User: The target is alpha-galactosidase from Ecdysozoa.

Target sequence: MAKDGYKDVGYEYIHIDDCWMSMQRDRAGRLTANATRFPHGIKWLADYVHNLGLKFAIYEDYGTKTCGGYPGSLGHLQTDANTFAQWDVDYLKLDGCYAEESEMPKGYPEMERDLNATGRPIVYACSWPAYLISEQDKSIMEINFINY

Starting minibinder: QTIRIYDDDGELTKLIDQPDDEGDTAETDYFYDDDGNYHIRIVFYDANGDEYLELESVLRKPN

Co-folded model of the target and the binder:
Amino acid sequence: MAKDGYKDVGYEYIHIDDCWMSMQRDRAGRLTANATRFPHGIKWLADYVHNLGLKFAIYEDYGTKTCGGYPGSLGHLQTDANTFAQWDVDYLKLDGCYAEESEMPKGYPEMERDLNATGRPIVYACSWPAYLISEQDKSIMEINFINY
Amino acid sequence: QTIRIYDDDGELTKLIDQPDDEGDTAETDYFYDDDGNYHIRIVFYDANGDEYLELESVLRKPN
Repeated sequence: MAKDGYKDVGYEYIHIDDCWMSMQRDRAGRLTANATRFPHGIKWLADYVHNLGLKFAIYEDYGTKTCGGYPGSLGHLQTDANTFAQWDVDYLKLDGCYAEESEMPKGYPEMERDLNATGRPIVYACSWPAYLISEQDKSIMEINFINY
Repeated sequence: QTIRIYDDDGELTKLIDQPDDEGDTAETDYFYDDDGNYHIRIVFYDANGDEYLELESVLRKPN
């Protein structure tokens, strides 16, 4: 069966993309989910997905806002890394809207270090090369990190 | 309570979660699309039967 061939190749992820969060962080500065779409919260959803034998992926943005206008991670990188680990997230996509491109070489590696410091293996996918100026070195590629 | 539905080859094709304490249900479908990619689709419904969340994983056909 074609299904059997897939299980030998890698992980199957359930992703939640931009616009999953509320417009307001909590009093501790942590991200919160839209309560209408996620009435049981993100930790519950991650557990549900894990019980199906799948991994759970989440979206955030390095800048002040996500591309959809929701709270971004700038100024909150460590807090957000800790939140994702506490939710048992397996994969983070970090986008780059509403951010200074000159700060990305510092900020994207800082998120990698913050994720690594949690002790949870979280795959880190970032779109940093996509925000470099067009006449810069074209050999720069999207940076992916594997955390443990 | 979860109901599991299998095809004639014994492969899982659907999960149906019975209502929780708040009346919410969930259905998970397992299927191949016309290009041979494998899909896992989860849909959550409120107590009125209205969808409030749909999630999907797509595993592309290997080379």

Advisor: The structures and binding effects are predictions, not measurements, and may be mistaken.

User: What do the binder changes D17S, Y52F and K61R do?

Advisor: This mutant is predicted to bind worse. Ser17 keeps the hydrogen bond to target Tyr48 but loses the packing against it. Phe52 retains target Pro39 but not Arg37, and Arg61 lets go of target Tyr6.

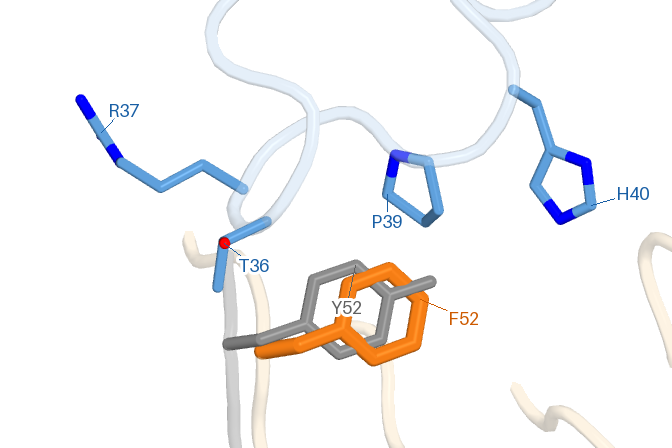
Y52F near target Arg37 and Pro39, with the old side chain gray, the new one orange and target residues blue. Throughout, dashed lines are the polar contacts of just the one model drawn; some don't hold up in repeat predictions, and the text doesn't count them.

User: What about L55F and P62L?

Advisor: They are expected to hurt badly. Phe55 adds target Ile16 to Ile14 and Leu45, and Leu62 meets target Gly5, Asp8 and Val9, but binder Asp24 loses its hydrogen bond to target His40. The contacts don't readily explain so large a drop.

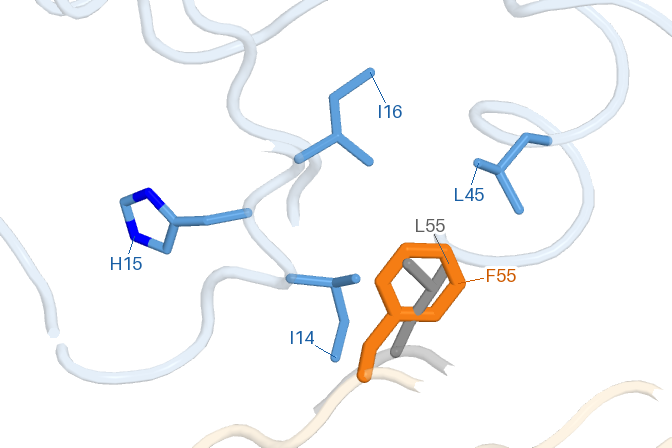
L55F beside target Ile14, Ile16 and Leu45.

User: And L12D, D17R and G36F?

Advisor: These are predicted to destabilize the complex greatly. Arg17 hydrogen-bonds to target Asn51 instead of Tyr48, Phe36 loses glycine's backbone hydrogen bond to target Tyr6, and the binder shifts. Glycine may allow a backbone shape that phenylalanine resists.

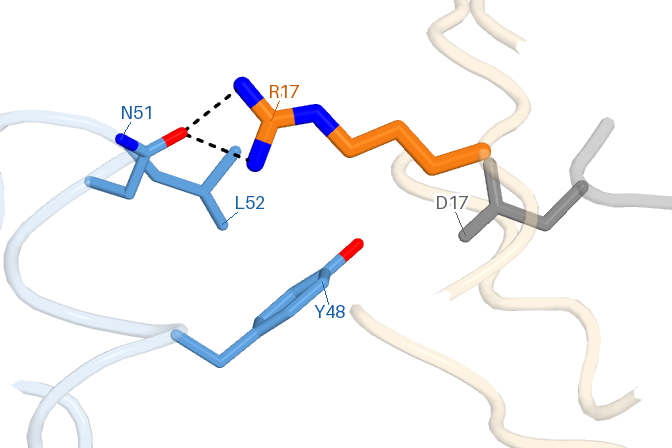
D17R near target Tyr48 and Asn51.

User: How do A26V, F44Y and E56A fare?

Advisor: They are predicted to be very damaging, leaving no reliable placement for the binder. Its Phe44 originally sits against target Trp44, Leu45 and Tyr48. A hydroxyl may suit that greasy patch poorly, though the other changes could contribute.

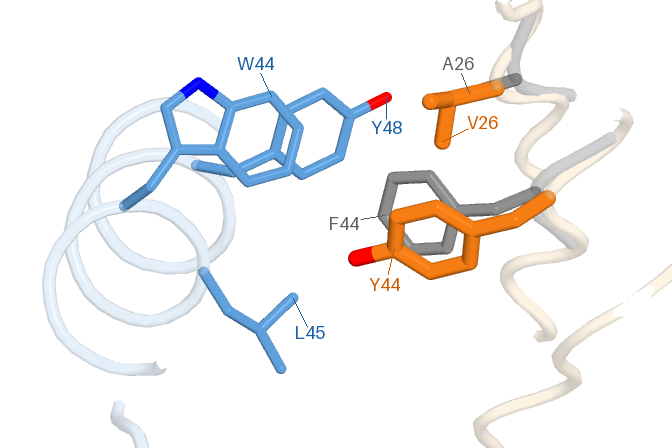
F44Y and A26V laid onto the earlier pose, near target Trp44, Leu45 and Tyr48.

User: What happens with F44M, L55R and P62D?

Advisor: Predicted binding diminishes sharply, and the binder's position becomes uncertain. Met44 gives up an aromatic ring, while Arg55 puts a charge where leucine meets target Ile14 and Leu45, probably a costly place to bury one.

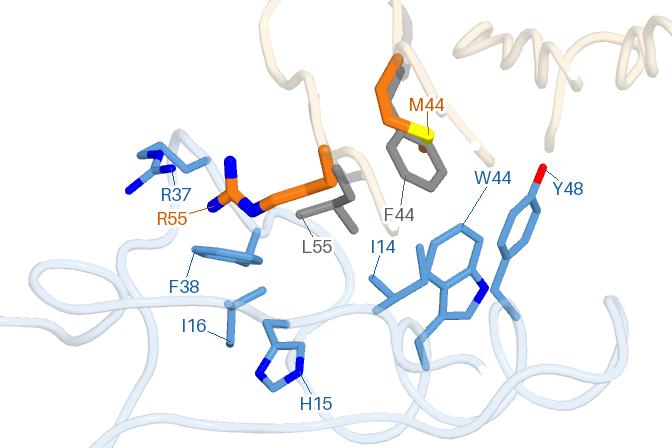
L55R and F44M laid onto the earlier pose, near target Ile14, Phe38 and Trp44.

User: What about D17S, F31Y and K61R?

Advisor: They are expected to hurt. Ser17 again loses packing against target Tyr48, whereas Arg61 keeps target Tyr6 and Tyr31 stays off the interface. Both Ser17 mutants suggest that this packing matters, but both also carry K61R.

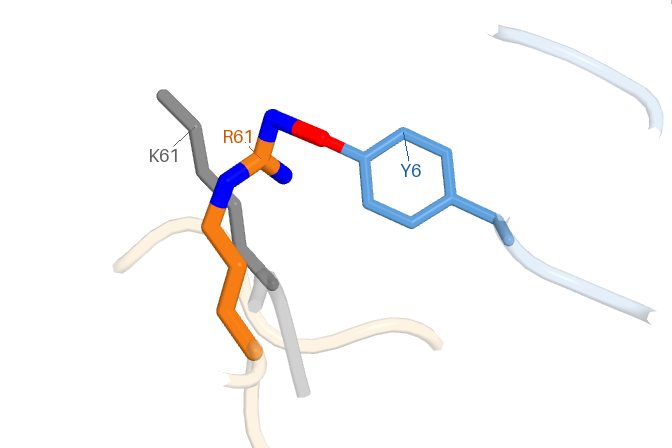
K61R beside target Tyr6.

User: And L15A, Y32Q and F44V?

Advisor: This mutant is predicted to bind much worse, with no dependable docking. It removes the rings that meet target Lys3 and Tyr6 at one site and Trp44, Leu45 and Tyr48 at another. Valine may be too short to replace phenylalanine.

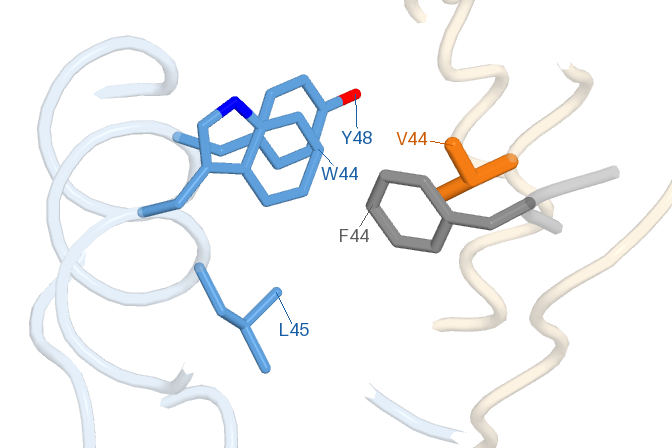
F44V near target Trp44, Leu45 and Tyr48.

User: What do D17L, Y38H and F44I do?

Advisor: They are predicted to destabilize the complex severely, and no trustworthy arrangement emerges. Leu17 cannot make aspartate's hydrogen bond to target Tyr48. All four mutants replacing binder Phe44 fare this way, suggesting its ring matters, although none isolates it.

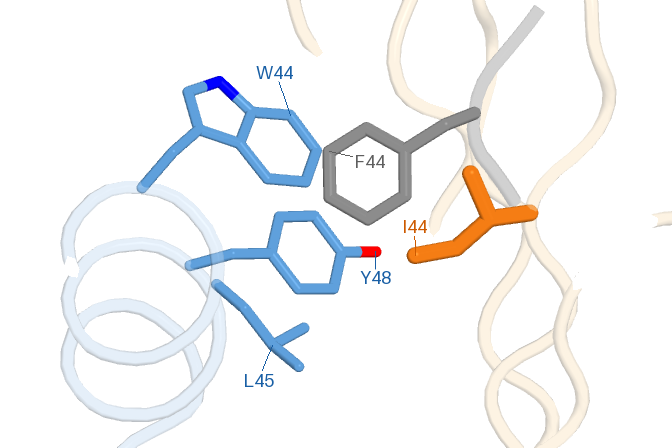
F44I near target Trp44, Leu45 and Tyr48.

User: How about Y52F with R60E?

Advisor: The pair is predicted to boost binding, giving the best design so far. Phe52 keeps target Pro39, Glu60 only grazes target Tyr6 as arginine does, and target His40 trades a hydrogen bond from binder Asp24 for packing with Asp20. These small differences leave the gain unexplained.

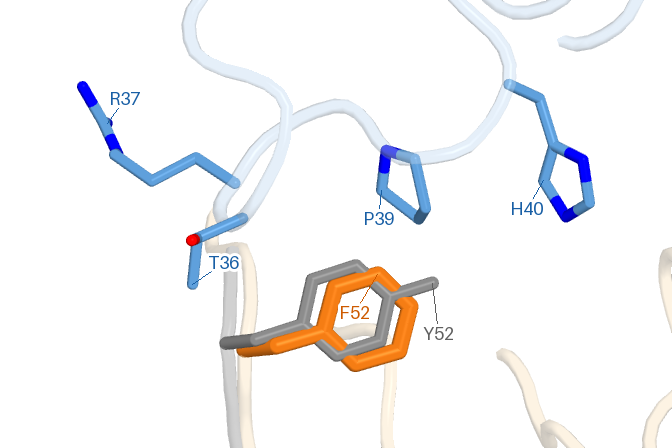
Y52F near target Arg37, Pro39 and His40.

User: From there, what about A26G, Y30K and L59M?

Advisor: They are expected to hurt greatly. Lys30 gains a salt bridge to target Glu12, but Met59 loses target Tyr6, and binder Pro19 leaves target Trp44 and Tyr48. Flexible Gly26 may also loosen its binder strand.

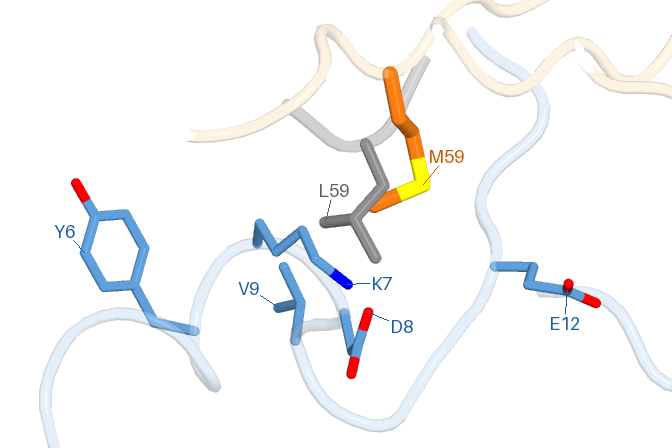
L59M near target Tyr6 and Glu12.

User: And N48Q with L59H?

Advisor: These are predicted to be tolerated, with little difference, and are not kept. Binder Gln48 stays off the interface. His59 trades target Tyr6 for hydrogen bonds to Glu12 and the Val9 and Tyr11 backbone. Binder Gly36 and Ser57 lose their bonds to target Tyr6 and Tyr13, perhaps offsetting that gain.

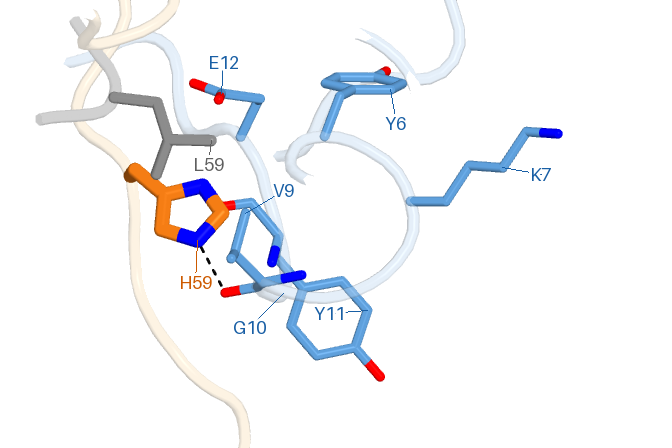
L59H near target Val9, Tyr11 and Glu12.

User: What do L12Y and D24A do?

Advisor: They are predicted to diminish binding markedly. Ala24 loses a slight contact with target His40, and Tyr12 finds no lasting partner. The binder shifts, shedding contacts with target Lys3 and Tyr6, though why these peripheral changes move it is unclear.

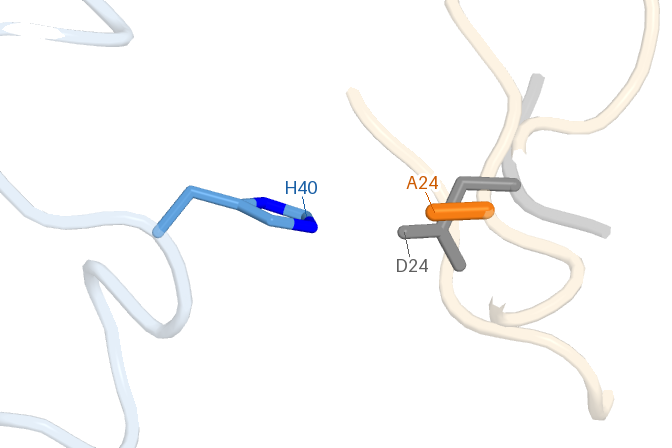
D24A beside target His40.

User: What about E56P and E60P?

Advisor: This mutant is predicted to bind far worse. Both glutamates touch the target only lightly, yet the binder moves and loses contacts with target Lys3 and Tyr6. Proline lacks a backbone amide hydrogen and probably distorts the strands at both positions.

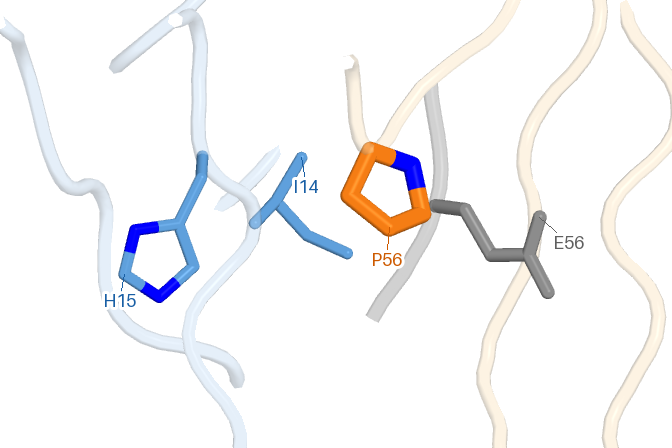
E56P near target Ile14 and His15.

User: How do P19I, T28V and D46N fare?

Advisor: They are predicted to stabilize the complex and join the best design so far. In a binder loop, Ile19 meets target His40 and Trp44, where proline meets Trp44 and Tyr48. Val28 rests against target Leu52, which threonine only brushes, and Asn46 makes no lasting contact. Better hydrophobic coverage of the target helix may explain the gain.

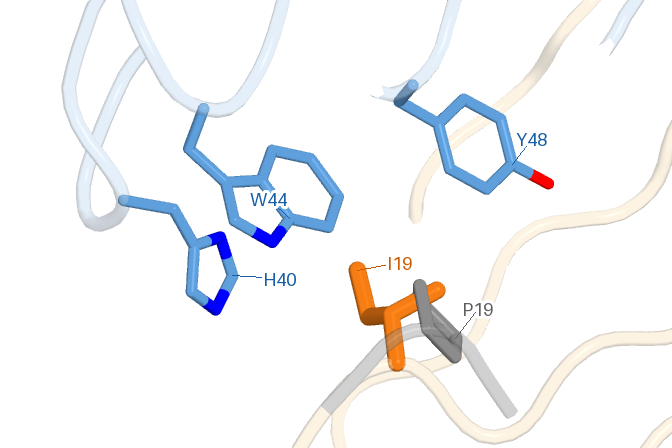
P19I near target His40, Trp44 and Tyr48.

User: On that design, what about E11R, F52Y and L59H?

Advisor: These are predicted to be advantageous, and all are carried forward. Binder Arg11 gives up a salt bridge to target Lys3, while Tyr52 keeps target Arg37 and Pro39. His59 leaves target Tyr6 to hydrogen-bond with Glu12 and the Val9 backbone. In the shifted complex, binder Val58 and Glu60 pair backbones with target Tyr13 and Tyr11. Since the earlier His59 mutant is neutral, any benefit from histidine seems to depend on context.

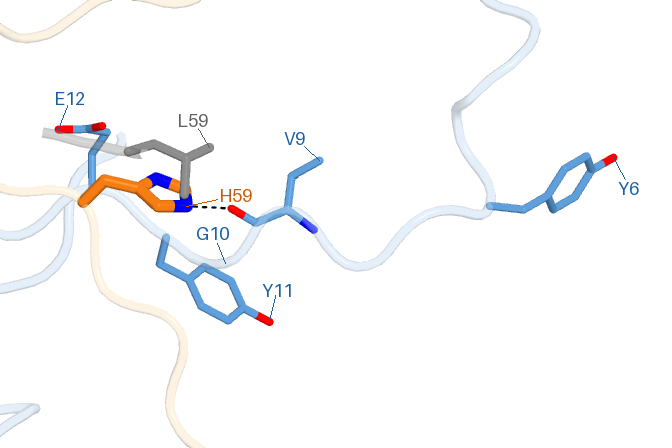
L59H near target Val9, Gly10, Tyr11 and Glu12.

User: And S57A, H59L and E60R?

Advisor: The mutant is predicted to bind worse than the best design so far. Ala57 and Leu59 lose the hydrogen bonds to target Glu12, and Arg60 loses backbone pairing with target Tyr11. This edge of the target appears to favor hydrogen-bonding partners.

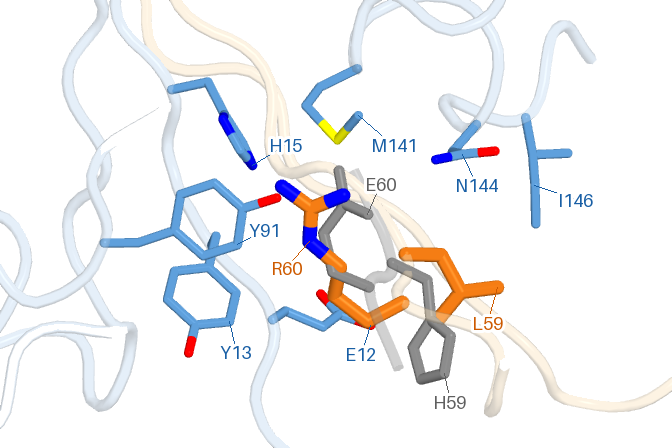
E60R and H59L near target Glu12, Tyr13 and His15, with the old binder laid onto the new pose.

User: What happens with L53E, S57V and H59Y?

Advisor: They are expected to hurt substantially. Glu53 gains a salt bridge to target Arg37, but puts a charge against target Phe38. Val57 and Tyr59 drop the hydrogen bonds to target Glu12, a loss that may outweigh the new bridge.

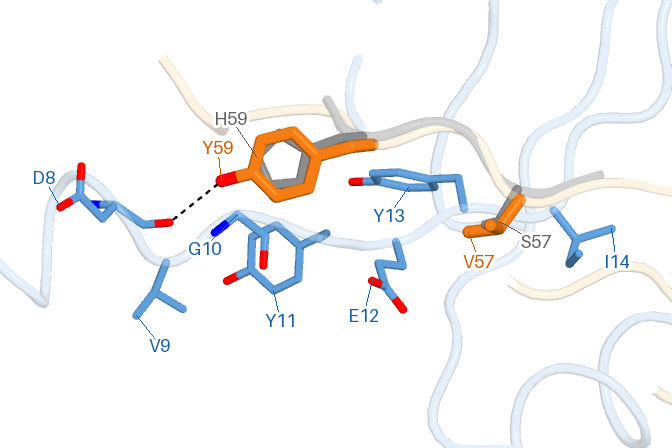
H59Y and S57V near target Gly10, Glu12 and Tyr13.

User: What about D24S, K61L and P62M?

Advisor: Predicted binding is essentially unchanged, so they are not kept. Met62 adds target Tyr11, Tyr13 and Tyr91 and a backbone bond to Val9. However, binder His59 loses its own bond to that valine, Leu61 only skims it, and Ser24 leaves target His40. Gains and losses may cancel.

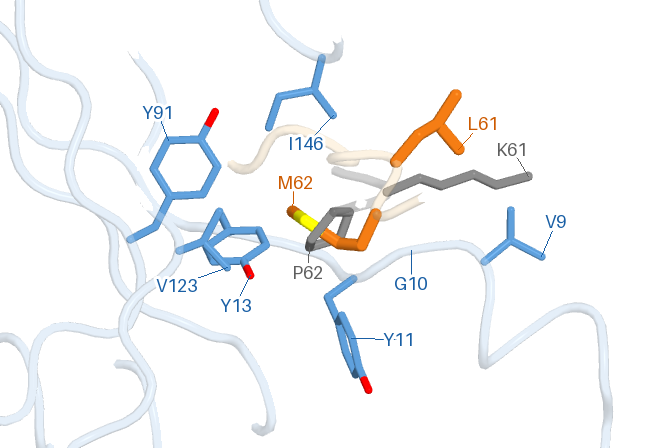
P62M and K61L near target Val9, Tyr11, Tyr91 and Val123.

User: Which design is best overall, and what does this target want?

Advisor: The best carries E11R, P19I, T28V, D46N, L59H and R60E, and is predicted to bind far better than the start.

Its sequence: QTIRIYDDDGRLTKLIDQIDDEGDTAEVDYFYDDDGNYHIRIVFYNANGDEYLELESVHEKPN

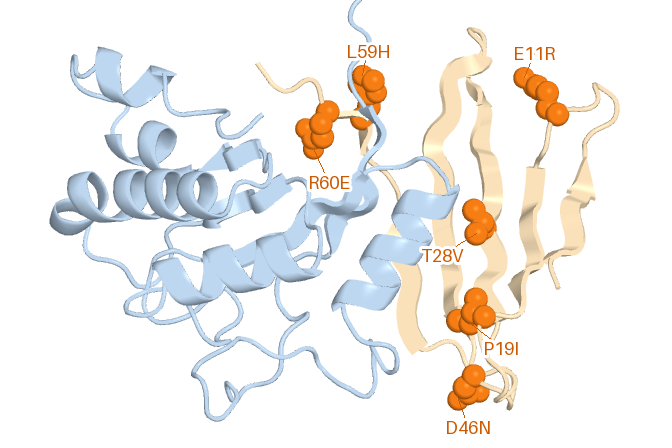
The final complex, with the target pale blue, the binder pale orange and side chains that differ from the start as orange spheres.

The predictions favor a hydrophobic center: binder Phe44 against target Trp44, Leu45 and Tyr48, with aliphatic Ile40, Ile42 and Leu55 around target Ile14. Nonpolar Ile19 and Val28 extend the binder's coverage, and its Asp17 hydrogen-bonds to target Tyr48. An aromatic ring at binder position 52 and leucine at 53 suit the target's Arg37 to Pro39 loop.

Along the target's Tyr11 to His15 strand, they favor backbone pairing from binder Val58 and Glu60, with polar Ser57 and His59 bonding to target Glu12.

They disfavor mutants that replace binder Phe44, put bulk or charge at 55, introduce strand prolines or remove the bonds to target Glu12. Because the changes come in groups, these individual preferences remain inferences.